A minibinder against a Desulfobulbaceae hydrogenase maturation protease

The starting design, a helical minibinder of 67 residues, lay with its first two helices and N-terminal loop against a hydrogenase maturation protease from Desulfobulbaceae.

Target: MLARIICIGNPFIAADAAGPMVYGILAGCPLPASVNLVDGGLAGLRLLPLFEGCNQVIVVDAVEGFRADPGVIILDPATMPSAPVDYGHQAGLAYLLQAIPHILDPPVPEVVVVGIEGPATVPVCRQAARLCLDLVGSENGCPCRPESVSAG

Starting design: MKTYEEMTRLERAKAYALEEFRSAKTAEELADKEFAYMELLSAILDKADIREVMKEAAEELEEEAKQ

Computed backbone of the complex, before any changes:
Amino acid sequence: MLARIICIGNPFIAADAAGPMVYGILAGCPLPASVNLVDGGLAGLRLLPLFEGCNQVIVVDAVEGFRADPGVIILDPATMPSAPVDYGHQAGLAYLLQAIPHILDPPVPEVVVVGIEGPATVPVCRQAARLCLDLVGSENGCPCRPESVSAG
Amino acid sequence: MKTYEEMTRLERAKAYALEEFRSAKTAEELADKEFAYMELLSAILDKADIREVMKEAAEELEEEAKQ
């Protein structure tokens, strides 16, 4: 059973750096062999192979318009506003994610988005990283860098 | 006769795209969906094949609209 966490974003642009920051946090954690962490970069169409050979995919990305206040949210790709051509990334990513499960060779993974709304601060990104681990069934509180806190 | 599991990735992509094309309400929306399909095909196929596959889908859509 393989889960894949794909972090998306442009680390050069502050508003789009949440995914890269979460990647950095998770890369510093010991991850189960059943969890594969990937830096997806800005890989729109190149995401397709990353959905094969796994049962679960978590996509981590900066989002806008889903929360009134900064924070982390779990989104179902099927419910996200989408557009077939969107230079702003979010709606175009949603469109691709909505298409991918209809195209992939079986088995088709379950896909969720862990979205970060607002500033990609260390506490918020650490919360997102913990949520990713909870979603893939990791029962540990990843001991992230200084001041990381286990769920308990 | 073919189930989802028996279809090739290309056959699935075409089926999905045709549903998207049928849902378009304007020429601009259709063009956007055709572009998205072309981008998806570029992840699956060589460039020479993309042009032919796009033409096939357009012809099927036109035939379905006639009946």

The binder's helices covered a largely hydrophobic target surface including Leu45, Pro84, Tyr95, Ala99 and Ile103. At one edge, binder arginines paired with the target's Glu52 and Asp105, while the N-terminal loop reached target Pro106. All structures and mutational effects described here were predicted by computer, and none was measured. Mutated positions always belong to the binder, and their contact partners to the target.

1. Arg9Lys/Glu39Arg changed an arginine that bridged to the target's Glu52 and Asp105 and a glutamate resting on Leu45. The mutant ranked about level with the start, which remained the working design. Lys9 kept both salt bridges, suggesting that either positive side chain served. Arg39 still touched Leu45 and added a hydrogen bond to the Val85 backbone.

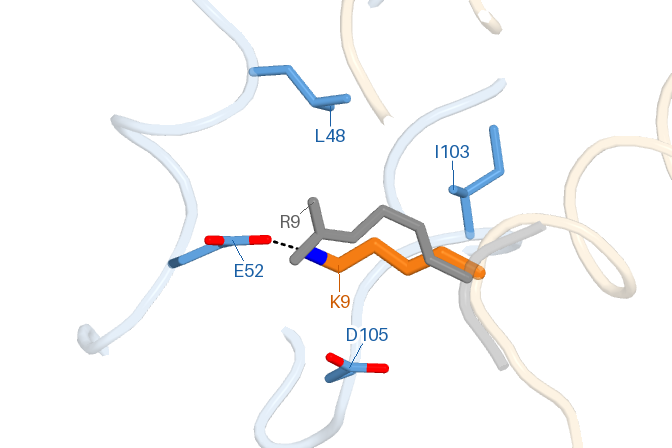
Arg9Lys near target Glu52 and Asp105, with the old side chain gray, the new one orange and target residues blue. These views use one predicted model apiece and draw its polar contacts as dashes; the description keeps to bonds found in a majority of the models.

2. In Arg12Lys/Phe35Val, the arginine had paired with target Asp105 and hydrogen-bonded to the backbone of Ile103 and Leu104, while Phe35 had no consistent partner. The result was a predicted loss, and the binder could not be placed reliably. Lysine may not reproduce the spread of hydrogen bonds from a guanidinium group, although Val35 could also have disturbed its helix.

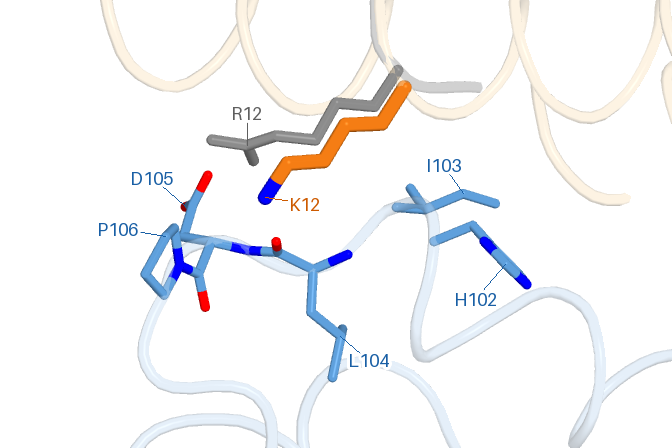
Arg12Lys, overlaid on the working design's pose, beside target Ile103, Leu104 and Asp105.

3. Arg9Val/Tyr16Arg replaced the bridge to the target's acidic pair and a ring lying on Ala99 and His102. It ranked far worse. No dependable pose emerged, plausibly because charge was removed where it had partners and introduced over a largely nonpolar patch.

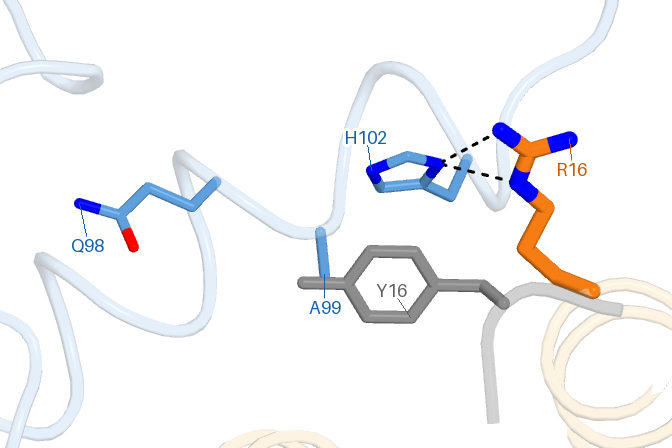
Tyr16Arg with target Gln98, Ala99 and His102.

4. Ala43Gly/Ile50Val trimmed an alanine touching target Leu45 and a third-helix isoleucine with no lasting target contact. This gave a large predicted gain and became the working design. Gly43 only grazed Pro49, while binder Tyr4 gained packing against Pro101 and Tyr16 against Ile103. Removing the methyl group may have let the binder settle differently, but a contribution from Val50 could not be excluded.

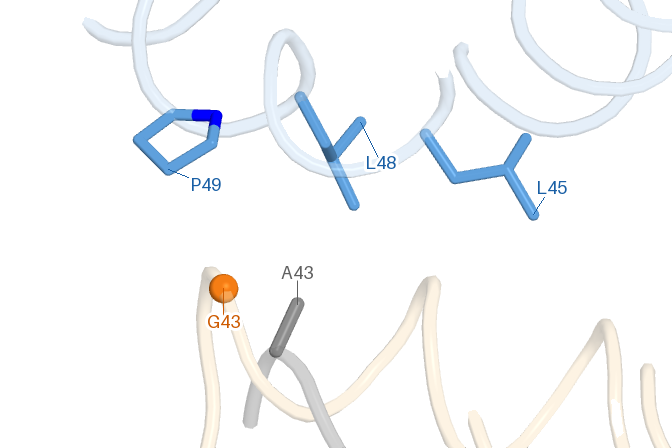
Ala43Gly facing target Leu45, Leu48 and Pro49.

5. Glu20Tyr/Gly43Ala altered residues that only brushed the target's Tyr95 and Pro49, respectively. A large predicted loss followed. Tyr20 lay against Tyr95 and Ala43 skimmed the surface around Leu45, but binder Glu39 lost its salt bridge to Arg46, and Ile44 its contact with Leu104. That fitted the idea of a methyl group obstructing position 43, though Tyr20 might share the blame.

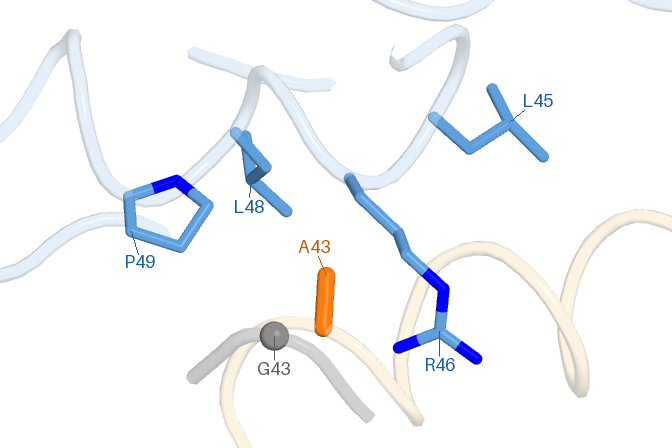
Gly43Ala beside target Leu45, Arg46, Leu48 and Pro49.

6. Glu39Trp/Leu40Met replaced the partner of target Arg46 and a leucine nestled among Leu45, Leu48 and Ile103. The mutant ranked far worse. Trp39 hydrogen-bonded to Asp86, and Met40 left Ile103 while reaching Tyr95, Leu96 and Ala99. The added contacts apparently did not compensate for losing the salt bridge or leucine's branched shape.

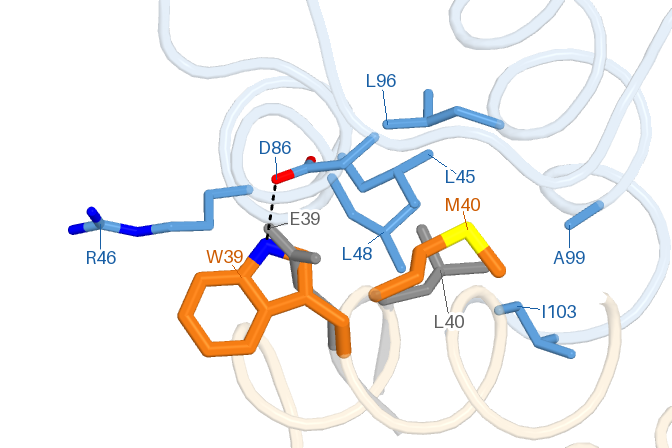
Glu39Trp/Leu40Met among target Leu45, Arg46, Asp86 and Leu96.

7. Tyr4Glu/Val50Ile restored isoleucine at a noncontacting position and replaced a tyrosine that hydrogen-bonded to the target backbone at Pro101, Ile103 and Leu104, its ring against His102, Pro106 and Val108. It ranked worse. Neither new residue held a target contact, so losing the tyrosine anchor seemed the likelier cause.

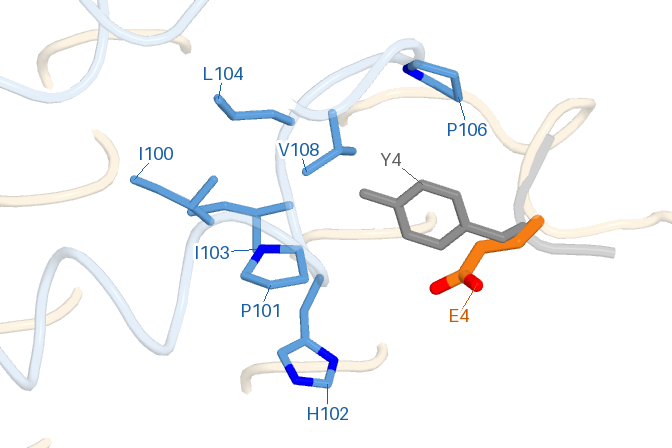
Tyr4Glu near target Pro101, His102, Pro106 and Val108.

8. Glu39Lys/Leu40Lys put lysines where the binder had paired with target Arg46 and leaned on Leu45, Leu48 and Ile103. The predicted loss was large, with no trustworthy placement. Lys39 probably faced repulsion from Arg46, while Lys40 brought charge into a hydrophobic patch.

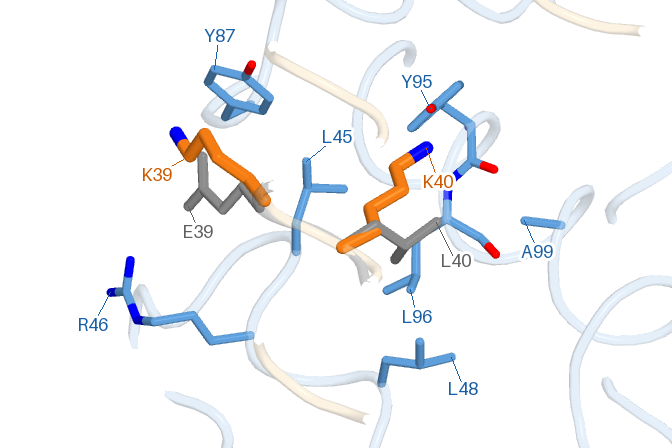
Glu39Lys/Leu40Lys, superposed on the working design's pose, near target Leu45, Arg46 and Leu48.

9. Lys33Leu/Leu40Asp changed a lysine touching target Pro84 along with that same leucine. This also ranked far worse and left the pose uncertain. Stripping water from a carboxylate among the target's leucines would be costly, making Asp40 the main suspect.

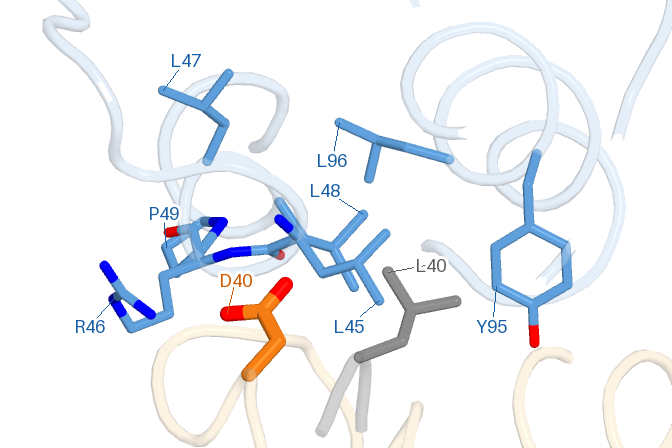
Leu40Asp, overlaid on the working design's pose, with target Leu45, Leu48 and Leu96.

10. Tyr16Gly/Ala36Asn removed the ring covering target Ala99, His102 and Ile103 and enlarged an alanine set against Pro84 and Tyr95. It produced a large predicted loss, without a reliable complex. Glycine presumably sacrificed both packing and helix stability, and polar asparagine may have fitted the alanine's site poorly.

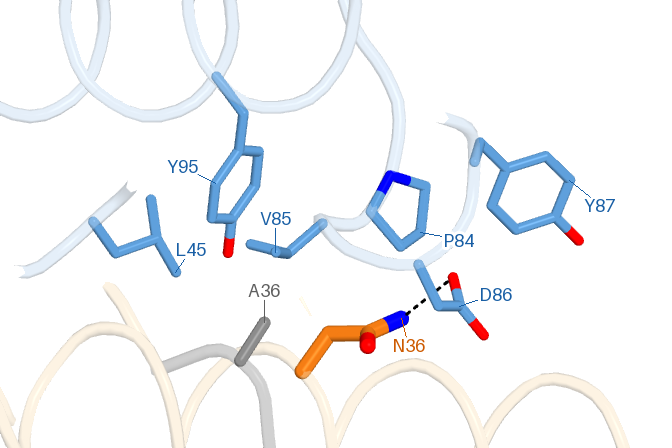
Ala36Asn near target Pro84, Tyr87 and Tyr95.

11. Tyr4Trp/Phe35Leu exchanged the tyrosine bonded to the target backbone and a phenylalanine with no regular partner. The mutant ranked worse. Trp4 touched only His102, and Leu35 made no stable contact. An aromatic ring alone seemed insufficient at position 4, where tyrosine's shape and hydroxyl probably both mattered.

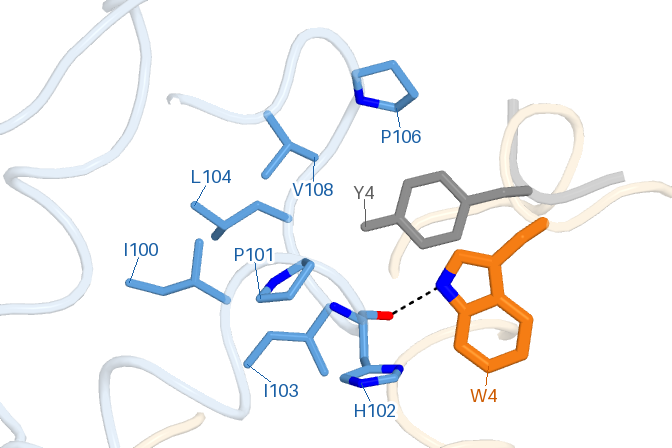
Tyr4Trp beside target Pro101, His102 and Leu104.

12. Ala36Phe/Leu40Trp put aromatics in place of the alanine on target Pro84 and Tyr95 and the leucine on Leu45, Leu48 and Ile103. The outcome was a large predicted loss. Both rings reached Leu96, but Trp40 gave up Leu45 and Leu48, and binder Tyr4 lost its hydrogen bond to Ile103. The bulk may have shifted the whole binder.

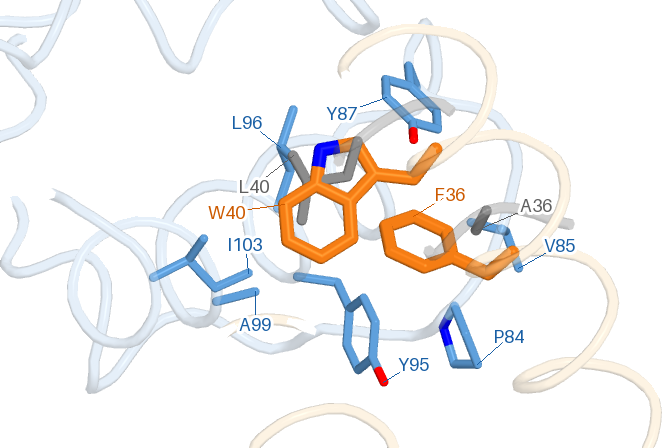
Ala36Phe/Leu40Trp against target Pro84, Tyr95, Leu96 and Ile103.

13. Glu20Gln/Ile44Tyr changed a glutamate that grazed target Tyr95 and an isoleucine resting on Leu48, Ile103 and Leu104. It ranked better and was carried forward as the working design. Tyr44 kept those hydrophobic partners, reached Glu52 and hydrogen-bonded to the backbone of Ile103 and Asp105. Gln20 and the backbone of binder Tyr37 both bonded to Tyr95. Together these bonds apparently outweighed the loss of binder Glu39's salt bridge, though either mutation could have driven the gain.

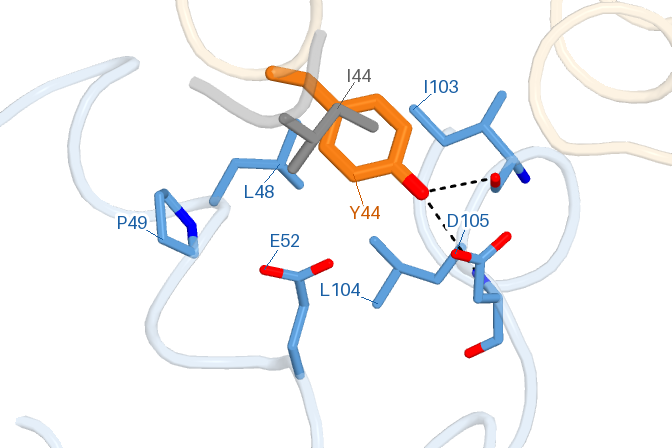
Ile44Tyr among target Leu48, Glu52, Ile103 and Asp105.

14. Arg12Leu/Ala36Ile replaced an arginine paired with target Asp105 and the alanine against Pro84 and Tyr95. It ranked far worse than the new working design and gave no convincing pose. The missing salt bridge, crowding at position 36, or both could have been responsible.

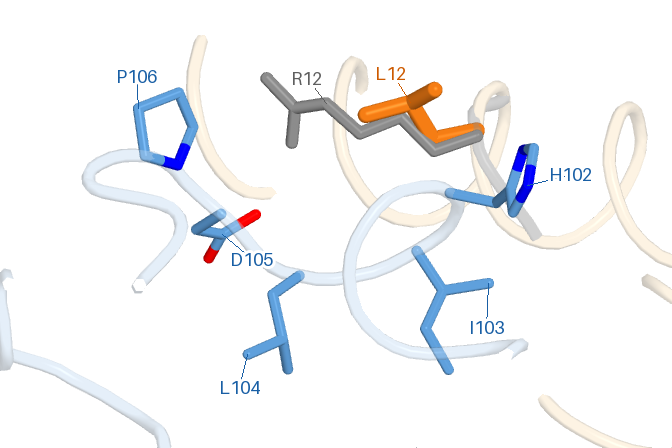
Arg12Leu, superposed on the working design's pose, near target Ile103, Asp105 and Pro106.

15. Tyr16Leu/Tyr44Phe altered the tyrosine lying over target Ala99, His102 and Ile103 and the one bonded to the Ile103 and Asp105 backbone. A large predicted loss resulted, with the placement unresolved. Phenylalanine lacks the hydroxyl for those bonds, and leucine may have covered the target helix less well than a flat ring.

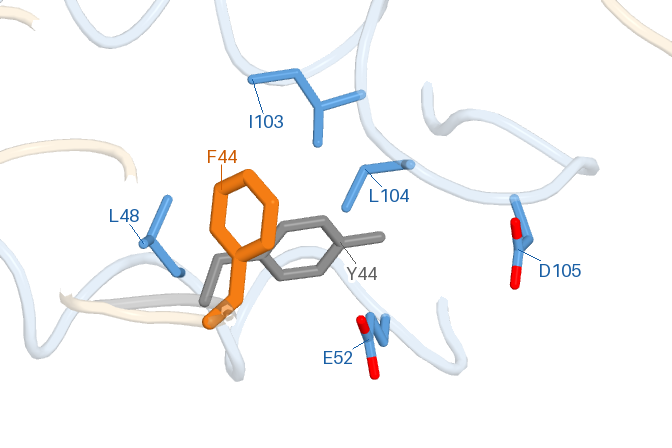
Tyr44Phe with target Leu48, Ile103 and Asp105.

16. Gln20Met/Leu40His replaced the glutamine bonded to target Tyr95 and the leucine now seated on Leu45, Tyr95 and Leu96. This mutant ranked far worse and had no well-defined pose. Methionine could not be expected to keep glutamine's hydrogen bond, and histidine was probably too polar or poorly shaped for the leucine's site.

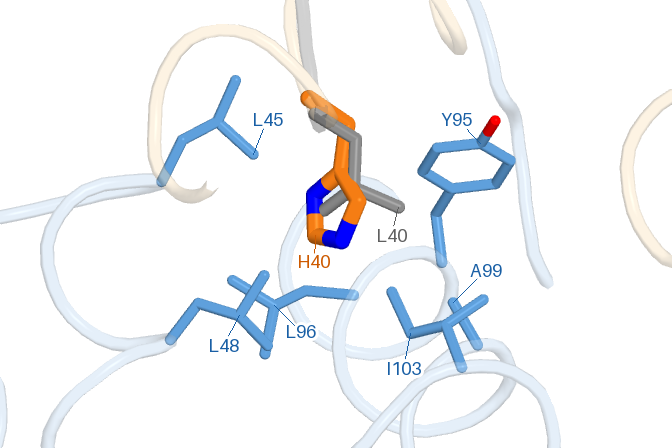
Leu40His, overlaid on the working design's pose, among target Leu45, Tyr95 and Leu96.

17. Glu5Arg/Asp32Glu changed residues touching the target's Pro106 and Val85, respectively. The ranking was essentially unchanged, and the working design was kept. Arg5 still lay against Pro106, whereas Glu32 had no persistent partner, suggesting that both positions were peripheral.

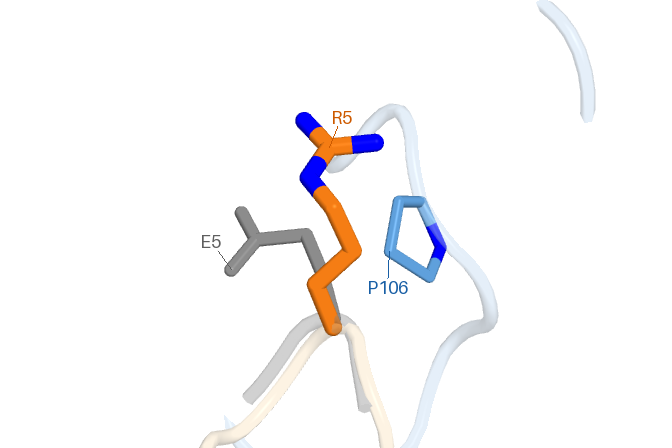
Glu5Arg beside target Pro106.

The best design was mutant 13, which carried Glu20Gln/Ala43Gly/Ile44Tyr/Ile50Val. It ranked far better than the start, and its interface was predicted with confidence.

Final design: MKTYEEMTRLERAKAYALEQFRSAKTAEELADKEFAYMELLSGYLDKADVREVMKEAAEELEEEAKQ

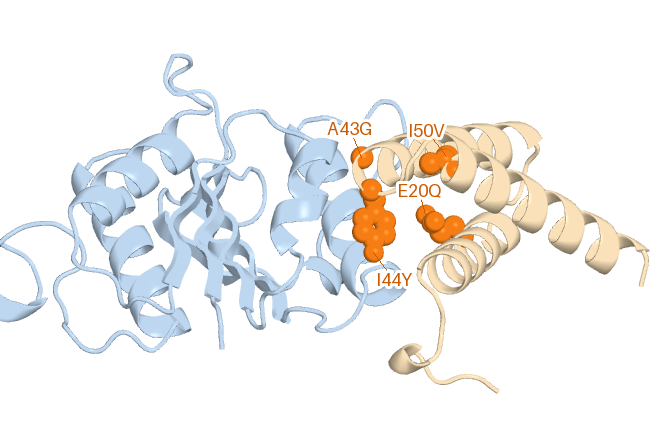
The final complex, with the target pale blue, the binder pale orange and side chains that differ from the start as orange spheres.

Against this target, the predictions favored a closely fitting hydrophobic center bordered by polar bonds. In the binder that meant Leu40 on the target's Leu45, Tyr95 and Leu96, flanked by small Ala36 and Gly43, with Tyr16 across the target helix. Around them, binder Tyr4 and Tyr44 combined ring packing with hydrogen bonds to the target backbone, Gln20 met target Tyr95, and Arg12 and either arginine or lysine at position 9 faced the acidic edge.

Because mutations came in pairs, these individual preferences remained inferences. Binder positions 5 and 32 tolerated the changes tried. The predictions disfavored mutants that enlarged position 36 or 43, replaced Arg12 or the tyrosines at 4, 16 and 44, or exchanged Leu40 for something charged, polar, bulkier or more flexible.